The target was the copper chaperone PCu(A)C from Dasania, or possibly one domain of it, and the binder was a helical miniprotein of 63 residues.

Target sequence: MRIIVTCLLLMMAGWVQAELKIEQAYVRGLPPGQPNTAAFMSLNNTGSQPLTLTAISSPAAQSVELHTSRQHGDMVHMEKLDSLQIAAAETVVLQPGGHHLMLLGLHQPLAEGDSVILQFSFSDGSQTSAKLAVRSVLNEPAAQQHQHHH

Starting binder: QPPPLFNLKEILEIAKKYPRESDEDIEKIYEEAKELAKKEGIDVEKYPFALFFIVVDIVQKLR

A model of the two together, with the target as the first chain:
């Protein structure tokens, strides 16, 4: 019991927040039988130092991984990335067909109206959290599919 | 081991055959794409969720 209380106090007192804005963020809502899904967002480093994203977690899933889709002609594959560097004042976009987060082993199905918390850890020991809305791909209006709108 | 390569053009042609209006439609497209990939010698199970997300990306783009 003392170990649990000590860990909670350290979390409250010791964490350094990354200077990162997480924008336009959502988790894809998929059919209930699918144990994994993706999350998309813009990662805007508002600080003066580069950030290297090294780990992501969520209470909604067993694990969260950074992935990318790579295309050569008509052929595509997905692969895991171990890290992502975001230069000072840079925005990196995580979007369908590019870099994205995979939520693996969902503890329960996610539907439109649900929310998911993501926790981001960086190589400098800083962290940040975001609360993402779930958006069903079948219920999204076609006009909401473009991430480049205002 | 290199990750499996999927043929986007073939998956697109499969997706066009279905109405793309329900979870059942997505599952049908995925199952047909999976069967085709297996017949072409692609190890779908090595990266078990990649094909499904490629299918969903195509369905979303076609809507």

The target's site comprised strand residues, including R28, N36, H67, M75 to K80, H100 and M102, bordered by loops around P31, P96 and V137 to A142. None of these binders was made or assayed, so all structures and binding effects are computed predictions.

Against the target, the Y47F/V56F form was predicted to perform worse than the running best, then the starting design. Binder V56 had touched target R28, L30 and V137, but phenylalanine kept only L30, and position 47 lost a marginal contact with target M78. The ring may have been too bulky at 56, though neither swap was tested alone.

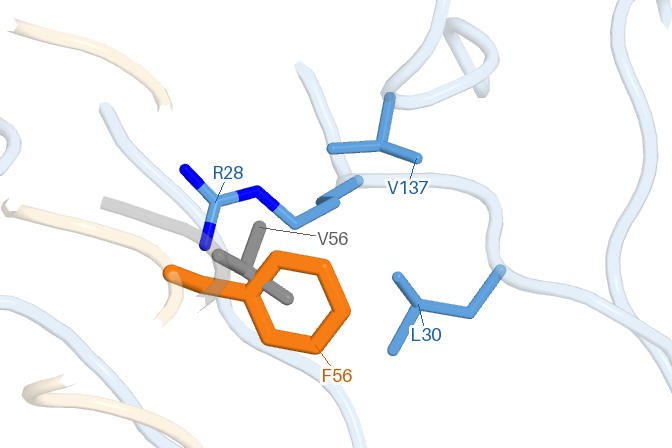
V56F beside target R28, L30 and V137, with the old side chain gray, the new one orange and target residues blue. Only one of the repeated predictions is pictured each time, with dashes for its possible hydrogen bonds; the description keeps to bonds found in a majority of the models.

The F49L variant was expected to bind less tightly than the running best. F49, in the binder's third helix, had rested against target N36 and L104. Leucine made no lasting contact, which suggested that the patch needed the reach and flat face of a ring.

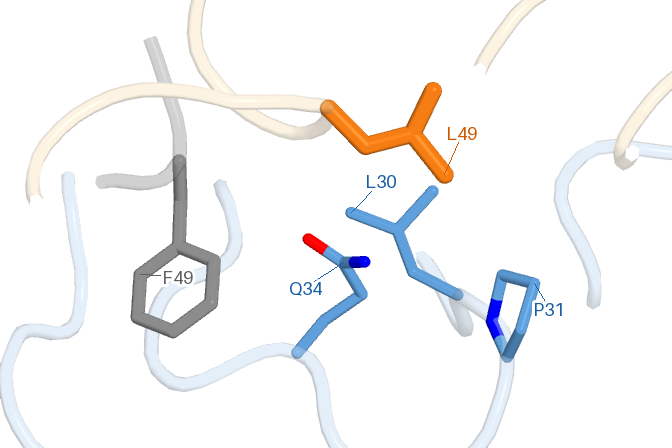
F49L, with the old binder overlaid on the new pose, near target L30, P31 and Q34.

Together, K9L, I26V and F53W seemed to hurt predicted binding. Binder position 9 stayed against target D74 but lost its complementary charge, while V26 met target P31. W53 added target A38 to its M102 contact, but neighboring binder residues lost target Q34 and V137. No single cause could be isolated.

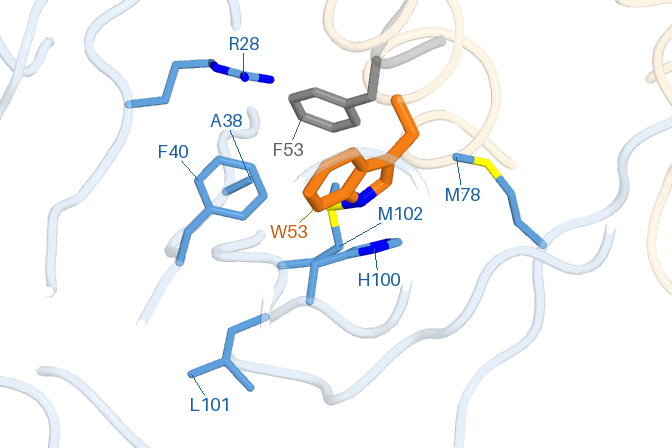
F53W among target A38, F40, H100 and M102.

L5F was expected to leave affinity intact, and was not kept. Both side chains, in the binder's N-terminal loop, lay against target M75 and H77, so the extra bulk apparently offered little.

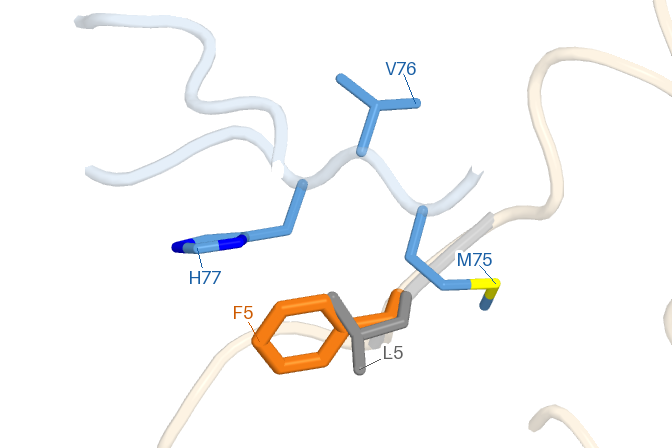
L5F beside target M75, V76 and H77.

Given L5P and D57E, the binder was predicted to bind worse. Proline kept target M75 but lost H77. E57, in the third helix, preserved the salt bridge to target R28 and added a hydrogen bond to the target's G97 backbone. A stiffer loop or a longer acid could each have been responsible.

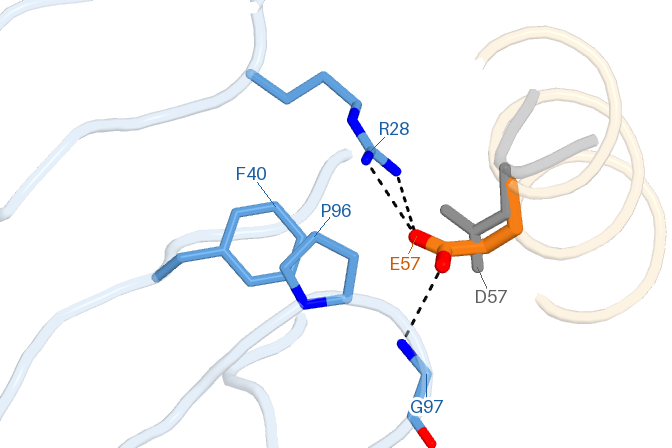
D57E near target R28, P96 and G97.

The L5S form performed better in the prediction and became the running best. Serine retained target M75 and gave up H77, while binder P3 gained target M78. The two preceding mutants had also gained that contact, so it did not explain the improvement. A small polar residue may simply have suited this loop.

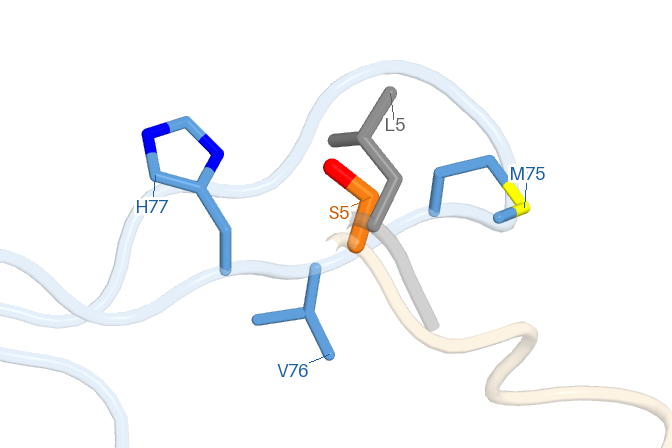
L5S beside target M75, V76 and H77.

The P3F/F53Y variant was expected to bind more tightly, and both swaps were carried forward. Binder P3 had touched target H77 and M78, whereas phenylalanine spanned H67, M78, E79 and K80. Binder position 53, by now nestled among target A38, F40, M78, H100 and M102, kept those neighbors and added a hydrogen bond to H100. Either the broader ring contact or the new hydroxyl could have supplied the gain.

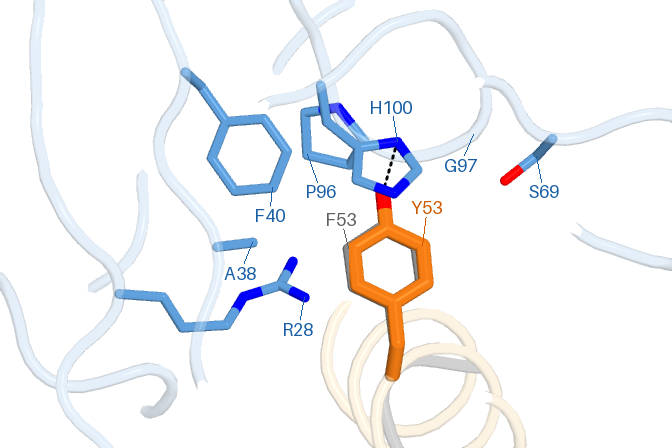
F53Y near target A38, F40 and H100.

E21K, V56S and Q60V together seemed to help predicted binding, and all joined the running best. At binder position 56, serine traded contacts with target L30 and V137 for a hydrogen bond to R28, a polar partner plausibly suited to that arginine. V60 kept target E140 but lost V137, and binder position 21 only grazed target L138 before and after. Their individual contributions remained unresolved.

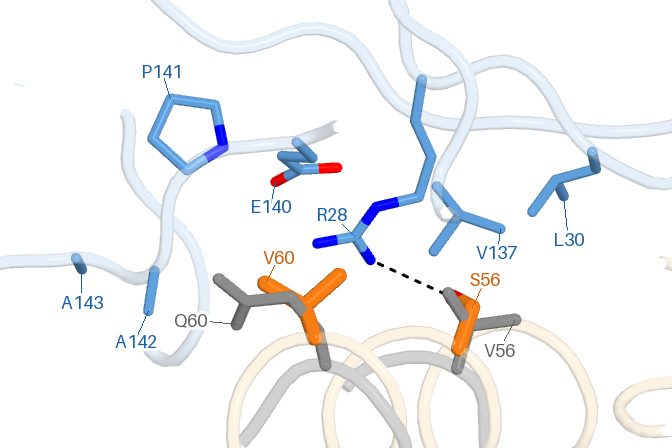
Q60V and V56S near target R28, L30, V137 and E140.

The combination of E40K, F49M and K61Q was expected to lower affinity sharply. Binder positions 40 and 61 had no stable target contact in either form. F49 now covered target N36, H67, M78, M102 and L104, but methionine retained only H67 and M102, making loss of the ring the likeliest cause.

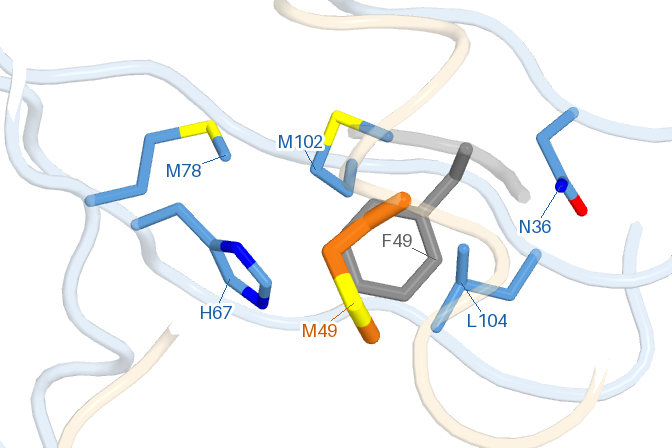
F49M among target N36, H67, M78, M102 and L104.

With F6Y and F49M, the binder was predicted to bind far worse. Y6 preserved the backbone hydrogen bond to target V76 and added contacts with V76 and M78. M49, however, held only target H67, again suggesting that a flexible chain replaced the ring poorly.

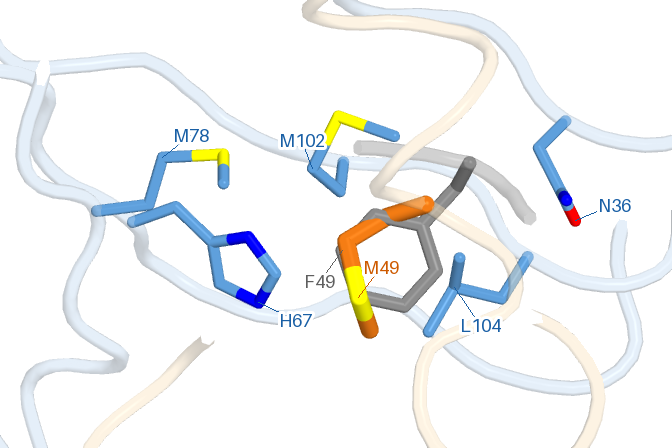
F49M, in the mutant also carrying F6Y, beside target H67, M78 and M102.

The Q1E/K21H/V60I form was modelled as performing worse than the running best. Binder positions 1 and 21 remained peripheral. I60 reached target R28 and V137 as well as E140, but the hydrogen bond from binder S56 to R28 disappeared, possibly through crowding.

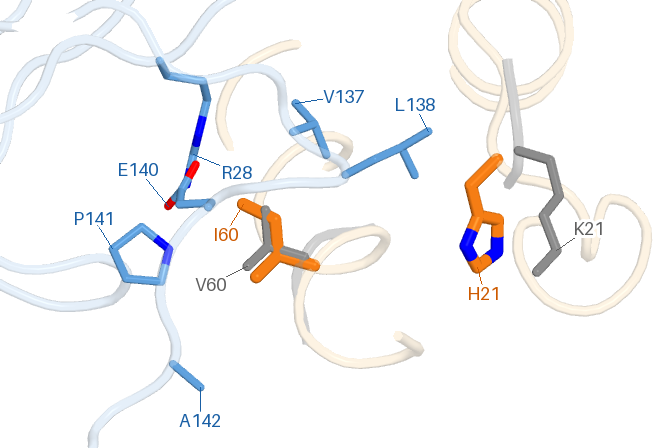
V60I and K21H near target R28, V137, L138 and E140.

The Q1L/P4A/A50D variant was expected to bind much less tightly. Binder positions 1 and 4 contributed little contact before or after. D50 pressed an acid against the nonpolar target M78, which alanine had only brushed, and binder F3 lost target H67, M78 and K80. Burial of a charge or loosening of the loop might have displaced that ring.

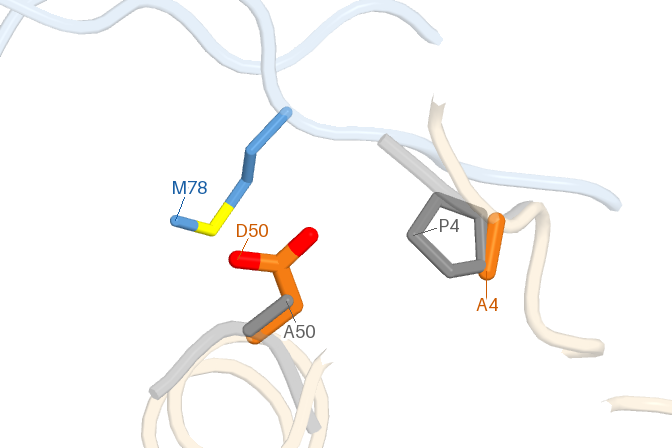
P4A and A50D beside target M78.

V60F seemed to hurt predicted binding severely. Near the end of the binder's third helix, valine had leaned on target E140, whereas phenylalanine touched V137 instead. That exchange alone hardly explained so large a loss, but the position appeared to tolerate bulk poorly.

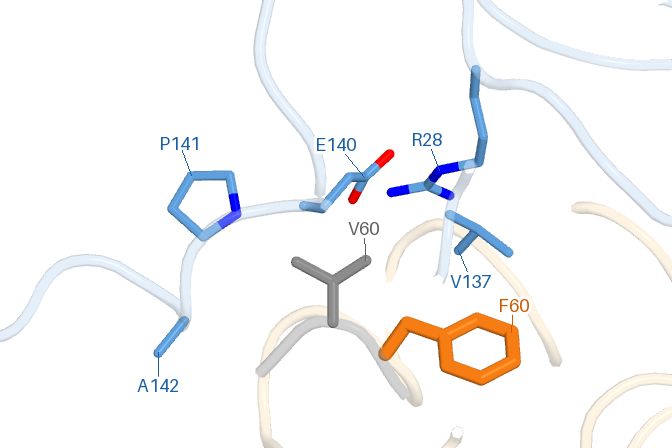
V60F near target R28, V137 and E140.

F6Y with L8E was expected to reduce affinity greatly. Both binder positions kept their backbone hydrogen bonds, to target V76 and D74 respectively, and Y6 again added contacts with V76 and M78. Yet the pose shifted, and the binder's second helix lost a contact with target P31 and a hydrogen bond to Q34. Glutamate probably sat poorly against target V76 and near the acidic D74, although tyrosine could not be excluded.

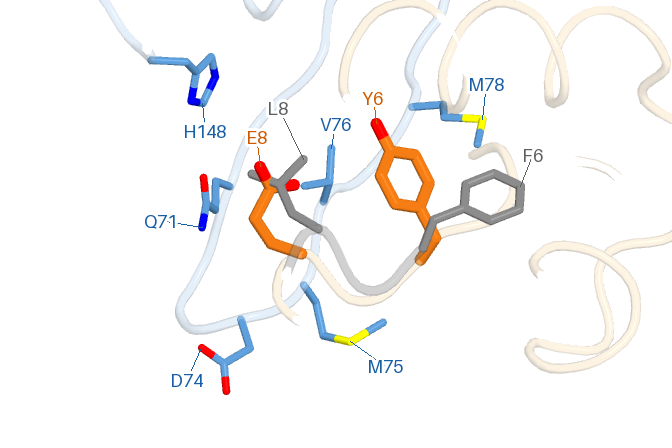
F6Y and L8E along target D74, M75, V76 and M78.

Given D57N, the binder was predicted to bind far worse. Binder D57 had formed a salt bridge with target R28, touched P96 and hydrogen-bonded to the G97 backbone. Asparagine, similar in size but neutral, sustained none of these, implying that the charge anchored this part of the helix.

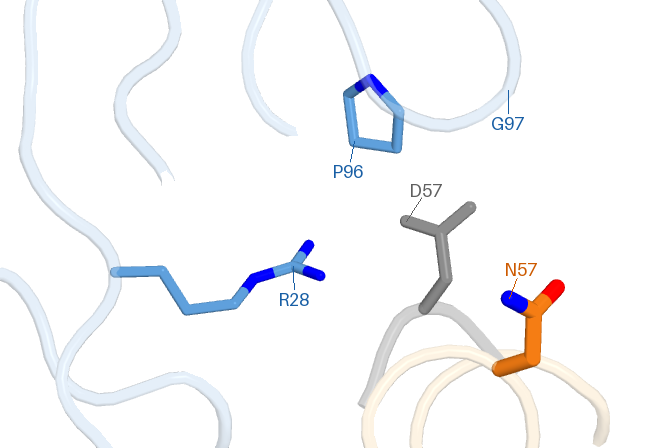
D57N beside target R28, P96 and G97.

The F6L form performed worse in the prediction. Its backbone hydrogen bond to target V76 survived, but binder F3, F49 and D57 lost target K80, M78 and P96, respectively, while binder A50 and I54 gained M78. The ring may therefore have acted indirectly, by positioning the loop against the binder's helices.

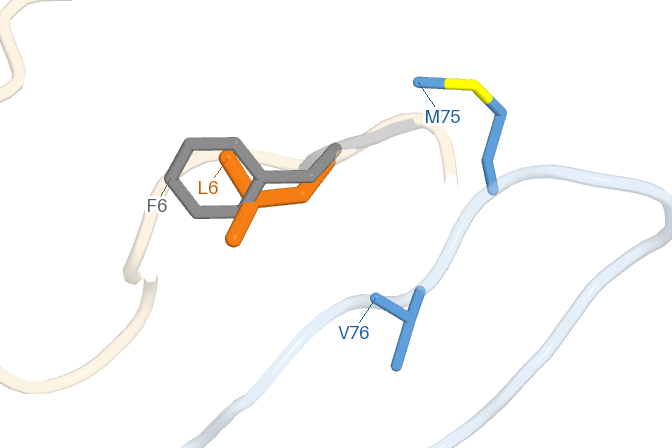
F6L beside target M75 and V76.

The F49Y variant was expected to bind about as well as the running best, and was not adopted. Tyrosine preserved the contacts with target N36, H67, M78, M102 and L104, consistent with the ring mattering and the hydroxyl adding little.

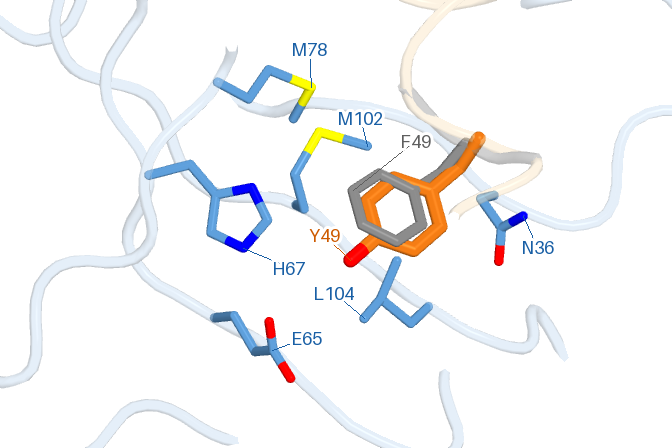
F49Y among target N36, H67, M78, M102 and L104.

F3L, F49L and R63L together seemed to damage predicted binding heavily. L3 gained a backbone hydrogen bond to target M78 but lost H67 and K80, and L49 merely skimmed target N36. At the binder's C terminus, L63 forfeited the arginine's contacts with target L138 and E140, including a hydrogen bond to the E140 backbone. Only F49L had been shown to be unfavorable alone.

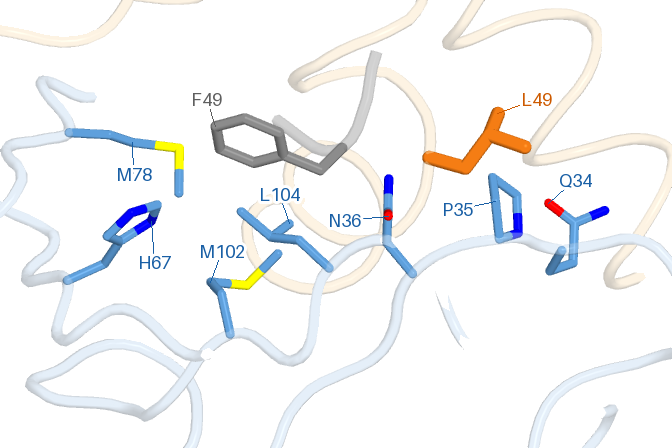
F49L near target N36, H67, M78, M102 and L104.

The best design overall carried P3F, L5S, E21K, F53Y, V56S and Q60V. It was predicted to bind far better than the starting design, with a confidently modelled interface.

Final binder: QPFPSFNLKEILEIAKKYPRKSDEDIEKIYEEAKELAKKEGIDVEKYPFALFYIVSDIVVKLR

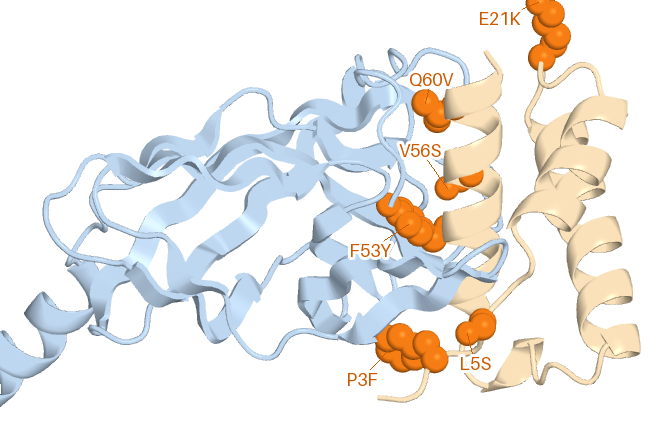
The final complex, with the target pale blue, the binder pale orange and side chains that differ from the start as orange spheres.

The predictions favored an interface centered on the binder's third helix, with phenylalanine or tyrosine at 49 over target H67, M78, M102 and L104, and aspartate at 57 paired with target R28. In the N-terminal loop, they favored serine at 5 and phenylalanine at 6, with the backbone of positions 6 and 8 bonded to target V76 and D74. Phenylalanine at 3, tyrosine at 53 toward target H100, serine at 56 toward R28 and valine at 60 were also favored, though only within combined swaps.

The clearest changes to avoid, by prediction, were removing the ring at binder position 49 or 6, neutralizing 57 and placing phenylalanine at 60. Combined swaps also argued, less firmly, against acids at 8 and 50 and against losing the arginine at 63.